Engineer: The target is phospholysine phosphohistidine inorganic pyrophosphate phosphatase: MAERPIWLRRKIGGILLDISGVLYNTSEEGGEAIPGSVEAVEKLKAAGYKVQFCTNEDTCTREQLVHRLGQFGFNLSASELFAPSPVARKILQERKLRPLLLIHPRGLAEYQGMDCSNPNCVVVGGAEDQFTYARMNEAFRLLLTSDDPVLFALGHGRYYKNGSNLVLDAGPYVKALEFACDVKAEIIGKPSANFFLTALDKIQVSPEDAVMIGDDIVSDVGGAQACGIRGVQVRTGKYRPEDENHLAVKPDGYVDNLAQAVELILKYN

The starting minibinder is: VVDTVTVDVDGTATVSVFDEDDDDDFTVTANDDNTVTLYRNGEEVVTIDLDNGAIFHVFVGDLIVEVDNPAARPGAKSDADDN

The predicted pose of the binder on its target:
């Protein structure tokens, strides 16, 4: 850790952090903290940095995620998590829409109290086993027969790491509906500009004063850079060596893990 | 742990209840007017209109209910009048 990295030549006033692949790795057994990440988060908070934890996690509530992270030593609150379902809920209420929720059952509680009778829009998240032929066709029929079809995507990722395996994310299923119905999804989570900009607005930081640190070269790094936010790629989580040769996305920097990123921030910012 | 109880309504629809209290007993009865009534420990919770969609959710207090009614899909009801 010898020299100031390029991404720290301009001062940082706020930090957007991905959760999965940065703080911890998920698995069927619940996951594990990435070495050094608990201490790194503690150091950022102790130094007084403005931090938002930005996740496309939609397979559980924010309170459930806080509890899970607490088991690994992370001391977070639901108010520090910026996730797609609360954003989607607000949009649905403002537009008076009744959704067909094609999401994981553990995430349904984020929509508690909503009217879902006679659905007139579709919300797609990380539904996993709920991506059945019957449910996909119901979403298809709803969109195809609507005078004004509305499709929301909680996230647009291609795949994610679950233990030692890569598995399909929601993006492919959203793409299937877009293709079949000739409709364009409104993306709620990353890499949507609205998601990043709303997260920064909550901590009152402008994009040029912020950095996004994430494991997804497209959704985290590319998405943030499209908003004028510096994007730093970690080499943990779903990172692949091929990502360093990505044709479209050129990160502002690479770090081996969150701990290294935080050491650089504390030393040079 | 989420407790999921799935009830088949006359072989045509299913009602799934997601409840965090593992001790509750859920039953569902079909009514003559294309509705179903959900009971929690013998007490009526909600009556749901099956015409509200082929797949939809109902939120009642702390309960999350999912209805899957294949009969509301095109082509689901093709055979009764043939014979």
């Amino acid at each position: 850790m010898a020299e100031r990295p390029i991404w720290l030549r301009r001062k940082i006033g706020g930090i957007l952090l991905d959760i999965s692949g940065v703080l911890y790795n998920t698995s069927e057994e619940g996951g594990e903290a990435i070495p050094g990440s608990v201490e790194a988060v503690e150091k950022l908070k102790a130094a007084g940095y403005k931090v938002q934890f930005c996740t496309n996690e939609d397979t559980c509530t924010r309170e459930q995620l806080v509890h899970r992270l607490g088991q690994f030593g992370f001391n977070l609150s639901a108010s520090e998590l910026f996730a797609p379902s609360p954003v989607a809920r607000k949009i649905l209420q403002e537009r008076k829409l009744r959704p067909l929720l094609l999401i994981h059952p553990r995430g349904l509680a984020e929509y508690q109290g909503m009217d879902c009778s006679n659905p007139n829009c579709v919300v797609v998240g990380g539904a996993e086993d709920q991506f059945t032929y019957a449910r996909m066709n119901e979403a298809f029929r709803l969109l195809l027969t609507s005078d004004d079809p509305v499709l929301f995507a909680l996230g647009h990722g291609r795949y994610y790491k679950n233990g030692s395996n890569l598995v399909l994310d929601a993006g492919p299923y959203v793409k299937a509906l877009e293709f079949a119905c000739d409709v364009k999804a409104e993306i709620i989570g990353k890499p949507s500009a609205n998601f990043f900009l709303t997260a920064l607005d909550k901590i009152q930081v402008s994009p040029e004063d912020a950095v996004m640190i994430g494991d997804d070269i497209v959704s985290d790094v590319g998405g943030a850079q499209a908003c004028g936010i510096r994007g730093v790629q970690v080499r943990t989580g779903k990172y692949r060596p091929e990502d360093e040769n990505h044709l479209a996305v050129k990160p502002d920097g690479y770090v081996d893990n969150l701990a290294q990123a935080v050491e650089l921030i504390l030393k040079y910012n | 742990v989420v407790d999921t109880v799935t009830v088949d309504v006359d072989g045509t629809a299913t009602v799934s209840v997601f409840d965090e209290d593992d001790d509750d007993d859920f039953t569902v009865t079909a009514n003559d007017d294309n509705t179903v009534t959900l009971y929690r420990n013998g007490e009526e919770v909600v009556t749901i209109d099956l015409d509200n969609g082929a797949i939809f959710h109902v939120f009642v207090g702390d309960l999350i209910v999912e209805v899957d009614n294949p009969a509301a899909r095109p082509g689901a009801k093709s055979d009764a009048d043939d014979n």

Analyst: All structures and binding changes here are computed predictions, unconfirmed by measurement.

Engineer: What does N52L do? The binder's loop residue N52 rests against target S117 and hydrogen-bonds to N118 through both backbone and side chain.

Analyst: It is predicted to weaken binding, so the starting design remains the parent. Leucine keeps the S117 contact and the backbone bond, but its side chain cannot hydrogen-bond to N118, which probably explains the loss.

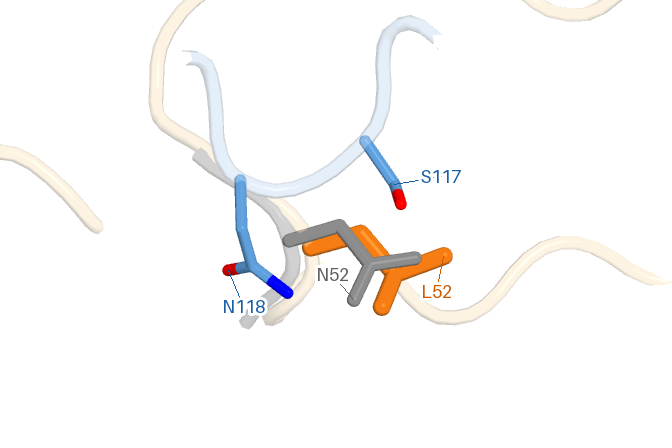
N52L beside target S117 and N118, with the old side chain gray, the new one orange and target residues blue. Dashes in these pictures mark polar contacts in a single prediction; the text goes by what most predictions agree on, which may be fewer bonds.

Engineer: What about the loop substitutions R73F and N83D together? R73 forms a salt bridge with target E138 near the like-charged R141, while N83 has no lasting contact.

Analyst: Predicted binding weakens, and both are dropped. F73 lies against R141 and D83 stays free. Losing the salt bridge may outweigh relieving the repulsion, though neither substitution is isolated.

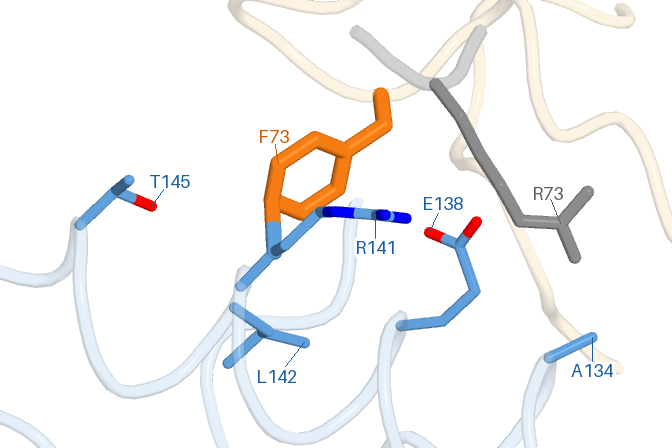
R73F with target A134, E138, R141, L142 and T145.

Engineer: Binder A54, in a loop, touches target E138. How does A54E fare?

Analyst: This design is expected to bind more weakly, so alanine stays. Glutamate gains a salt bridge with target R141 and a backbone hydrogen bond to E138, but repulsion from E138's negative charge likely costs more.

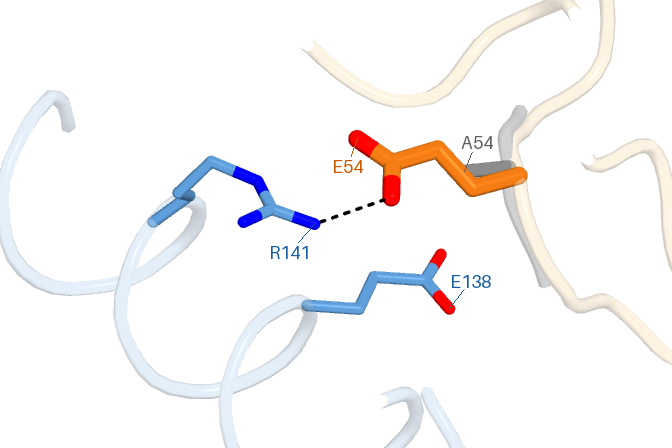
A54E with target E138 and R141.

Engineer: On the binder's sixth strand, I55 sits against target L100, R135 and E138. What happens with I55F?

Analyst: It is predicted to strengthen binding, and this design becomes the parent. Phenylalanine meets the same residues, so its ring may simply fit better against L100 and the nonpolar stretches of the charged side chains.

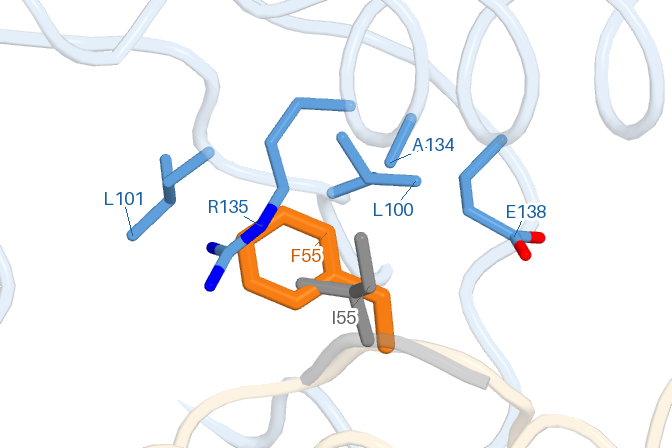
I55F with target L100, L101, A134, R135 and E138.

Engineer: And F59Y, on that same strand? F59 contacts target L101, Y111, Q112 and C116.

Analyst: Modelled binding weakens sharply, so the parent stands. The variant cannot be placed reliably on the target. Tyrosine adds only a hydroxyl, suggesting that this spot lacks room or a hydrogen-bond partner for it.

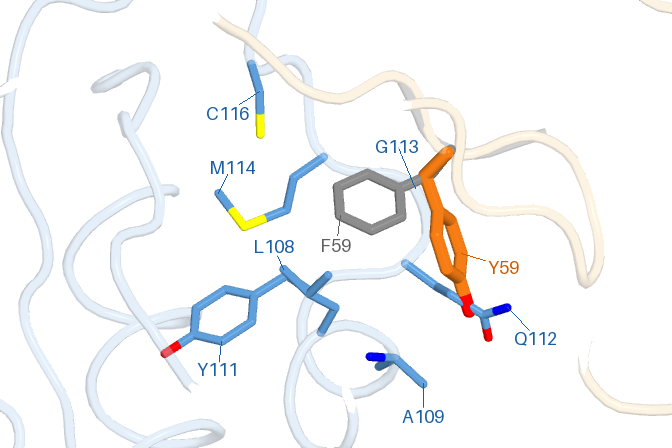
F59Y laid onto the parent's pose, with target L108, A109, Y111, Q112, G113, M114 and C116.

Engineer: What does N41D do, at a binder loop position with no persistent target contact?

Analyst: Predicted binding is essentially unchanged, and N41 is retained. Aspartate also finds no partner, so the added charge probably lies too far away to matter.

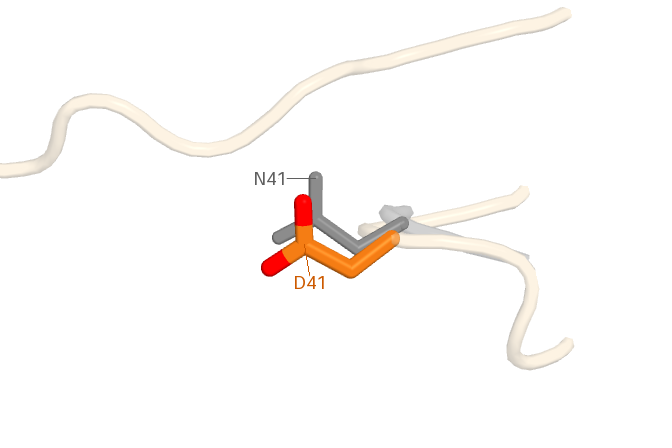
N41D, with no target residue near enough to draw.

Engineer: Back at the binder's F55, which touches target L100, R135 and E138, what about F55K?

Analyst: That is predicted to weaken binding greatly, so F55 stays. No dependable bound arrangement emerges. Although lysine could in principle pair with E138, it likely sacrifices the ring's packing and brings positive charge close to L100 and R135.

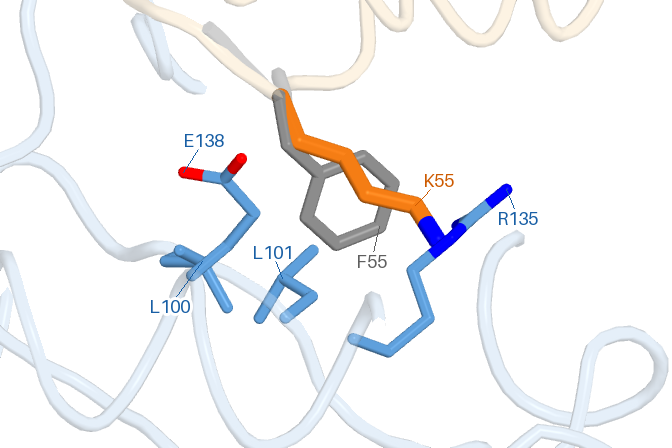
F55K laid onto the parent's pose, with target L100, L101, R135 and E138.

Engineer: How about K77R? This binder loop lysine has no regular partner on the target.

Analyst: Computed binding stays about level, and the parent keeps K77. Arginine preserves the charge and likewise does not engage the target.

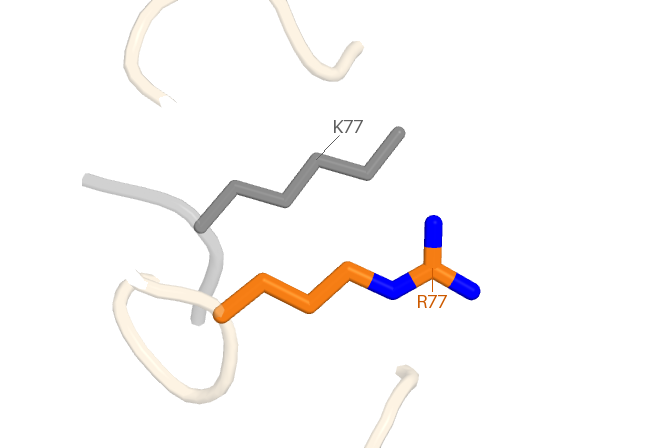
K77R, with no target residue within drawing range.

Engineer: Suppose D51E and H57R come together. Loop residue D51 only grazes target N118, and H57, on the sixth strand, leans on target L108.

Analyst: The pair is predicted to weaken binding severely and is discarded. The binder's placement becomes uncertain. A long, charged arginine may suit the surface around L108 poorly, but D51E could contribute too.

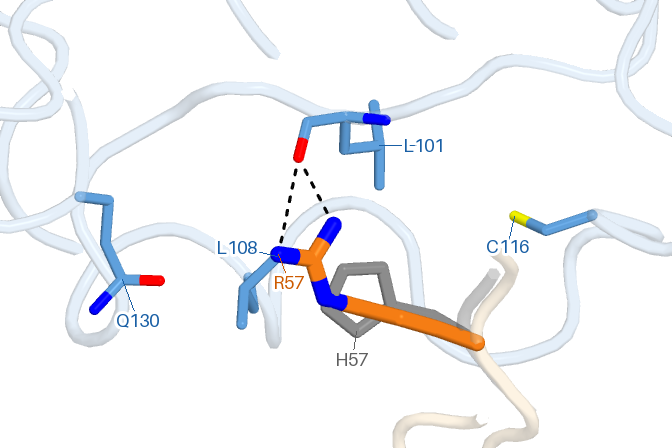
H57R with target L101, L108, C116 and Q130.

Engineer: What of D3V with R73Y? D3, on the first strand, has no stable contact. R73 lies against target E138 and R141, bridging to the former and sharing the latter's charge.

Analyst: Together they are predicted to strengthen binding, making this the new parent. V3 stays off the target, while Y73 touches N137, E138 and R141 and hydrogen-bonds to R141. Elsewhere, binder V2 gains target P105 and L108, binder F18 gains H104, and binder F59 loses L101 and C116. Tyrosine may relieve repulsion while offering a hydroxyl that phenylalanine lacks, but its effect cannot be separated from that of D3V.

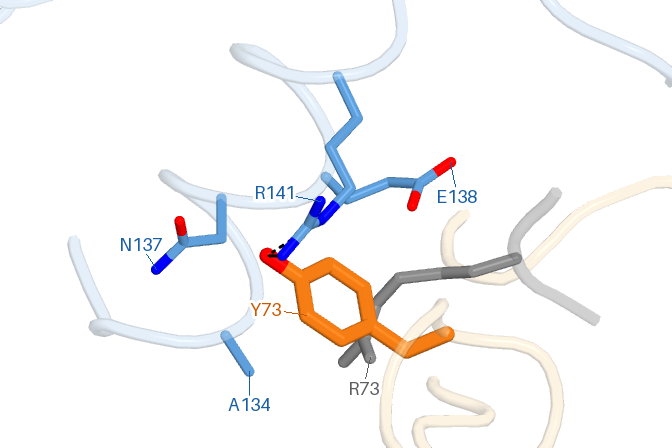
R73Y, with the old binder laid onto the new pose, beside target A134, N137, E138 and R141.

Engineer: How do F55W and Y73W fare together? F55 now touches target L100 and R135, and Y73 has the contacts just described.

Analyst: Binding is expected to weaken, so neither carries forward. W55 adds target L102 and E138, but W73 keeps only R141, without the hydrogen bond. Binder F18 also loses target H104, and binder A54 loses E138. The bulkier rings may shift the fit, with either one responsible.

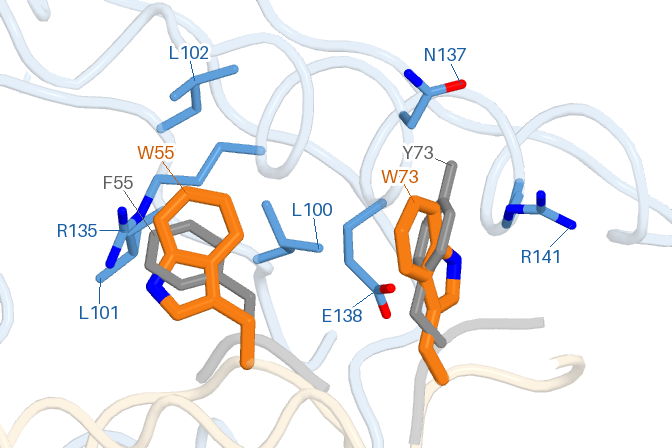
F55W and Y73W with target L100, L101, L102, R135, N137, E138 and R141.

Engineer: And F18H with F55M? Loop residue F18 covers target H104, P105 and R106, while F55 meets L100 and R135.

Analyst: Predicted binding is much weaker, and the parent stands. H18 retains only P105. M55 reaches L100, R135 and E138, and binder F56 gains target P119. Giving up broad nonpolar rings plausibly loosens the packing despite those additions, though each substitution's share is unknown.

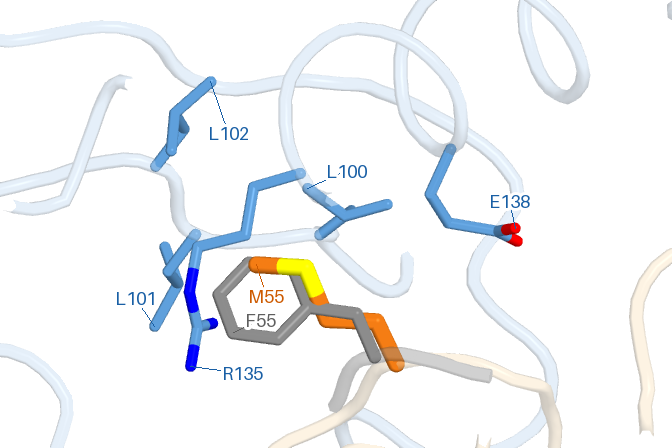
F55M with target L100, L101, L102, R135 and E138.

Engineer: What does P70K do? P70 sits in a binder loop without sustained target contact.

Analyst: It is predicted to strengthen binding, and the design takes over as parent. K70 makes no lasting contact either, and binder H57 loses target C116. The contacts do not explain this gain.

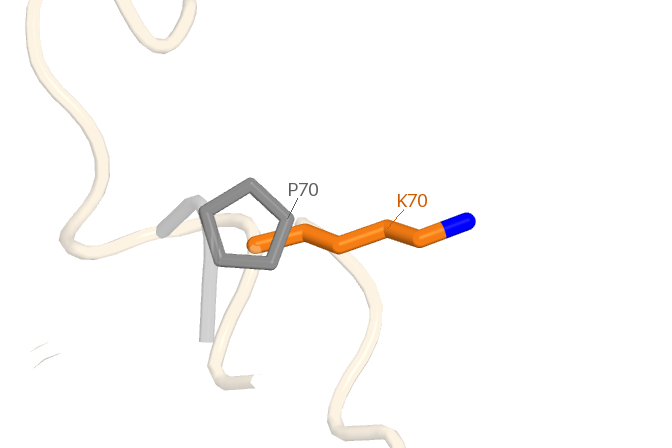
P70K, with no target residue close enough to show.

Engineer: What about N52I with F55L? N52 still touches target S117 and hydrogen-bonds to N118, and F55 rests on L100 and R135.

Analyst: Modelled binding weakens substantially, so both are dropped. I52 keeps S117 and the backbone bond but, like leucine there, loses the side-chain bond to N118. L55 touches L100, R135 and E138, and binder F59 gains target G113. The missing hydrogen bond and the missing ring may both contribute.

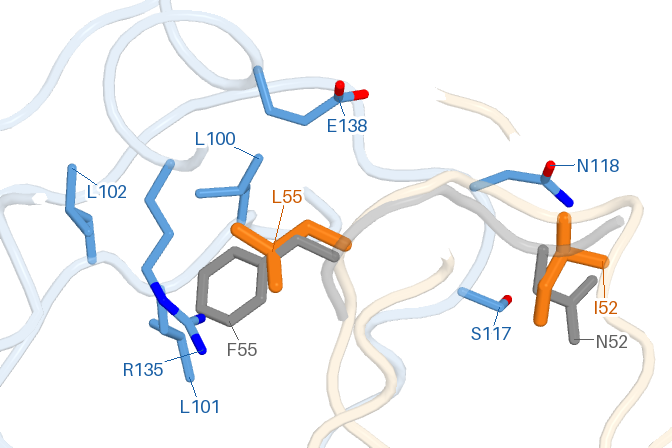
F55L and N52I with target L100, L101, L102, S117, N118, R135 and E138.

Engineer: Which design is best overall?

Analyst: The one carrying D3V, I55F, P70K and R73Y, predicted to bind far more strongly than the start, with a confidently modelled interface: VVVTVTVDVDGTATVSVFDEDDDDDFTVTANDDNTVTLYRNGEEVVTIDLDNGAFFHVFVGDLIVEVDNKAAYPGAKSDADDN

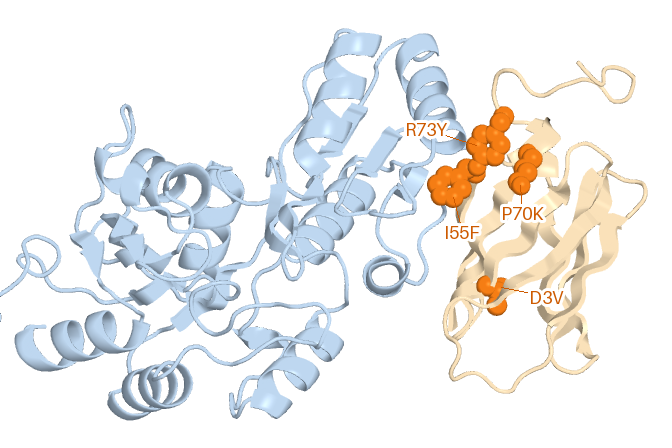
The final complex, with the target pale blue, the binder pale orange and side chains that differ from the start as orange spheres.

Engineer: So what does this target want from a binder?

Analyst: The predictions favor rings along the binder's sixth strand: F55 against target L100 and R135, H57 against L101 and L108, and F59 against Y111, Q112 and M114. Binder V2, F18 and I64 extend the nonpolar packing over the target helix around P105, L108 and A109.

Among polar contacts, they favor binder N52 hydrogen-bonding to target N118. Binder E66 and D68 form salt bridges with target R135, though neither is varied. Near target E138, the preference is for a small, neutral A54 and, with D3V alongside, tyrosine at 73. In the final model Y73 lies against target A134, R135 and E138 without its R141 hydrogen bond, so that bond may be dispensable. K70 is also favored, for unclear reasons.

The predictions argue against glutamate at 54, lysine at 55, tyrosine at 59 and aliphatic side chains at 52. Less certainly, since the evidence comes from paired substitutions, they disfavor histidine at 18, arginine at 57, phenylalanine or tryptophan at 73, and trading F55 for a bulkier ring or a nonaromatic chain.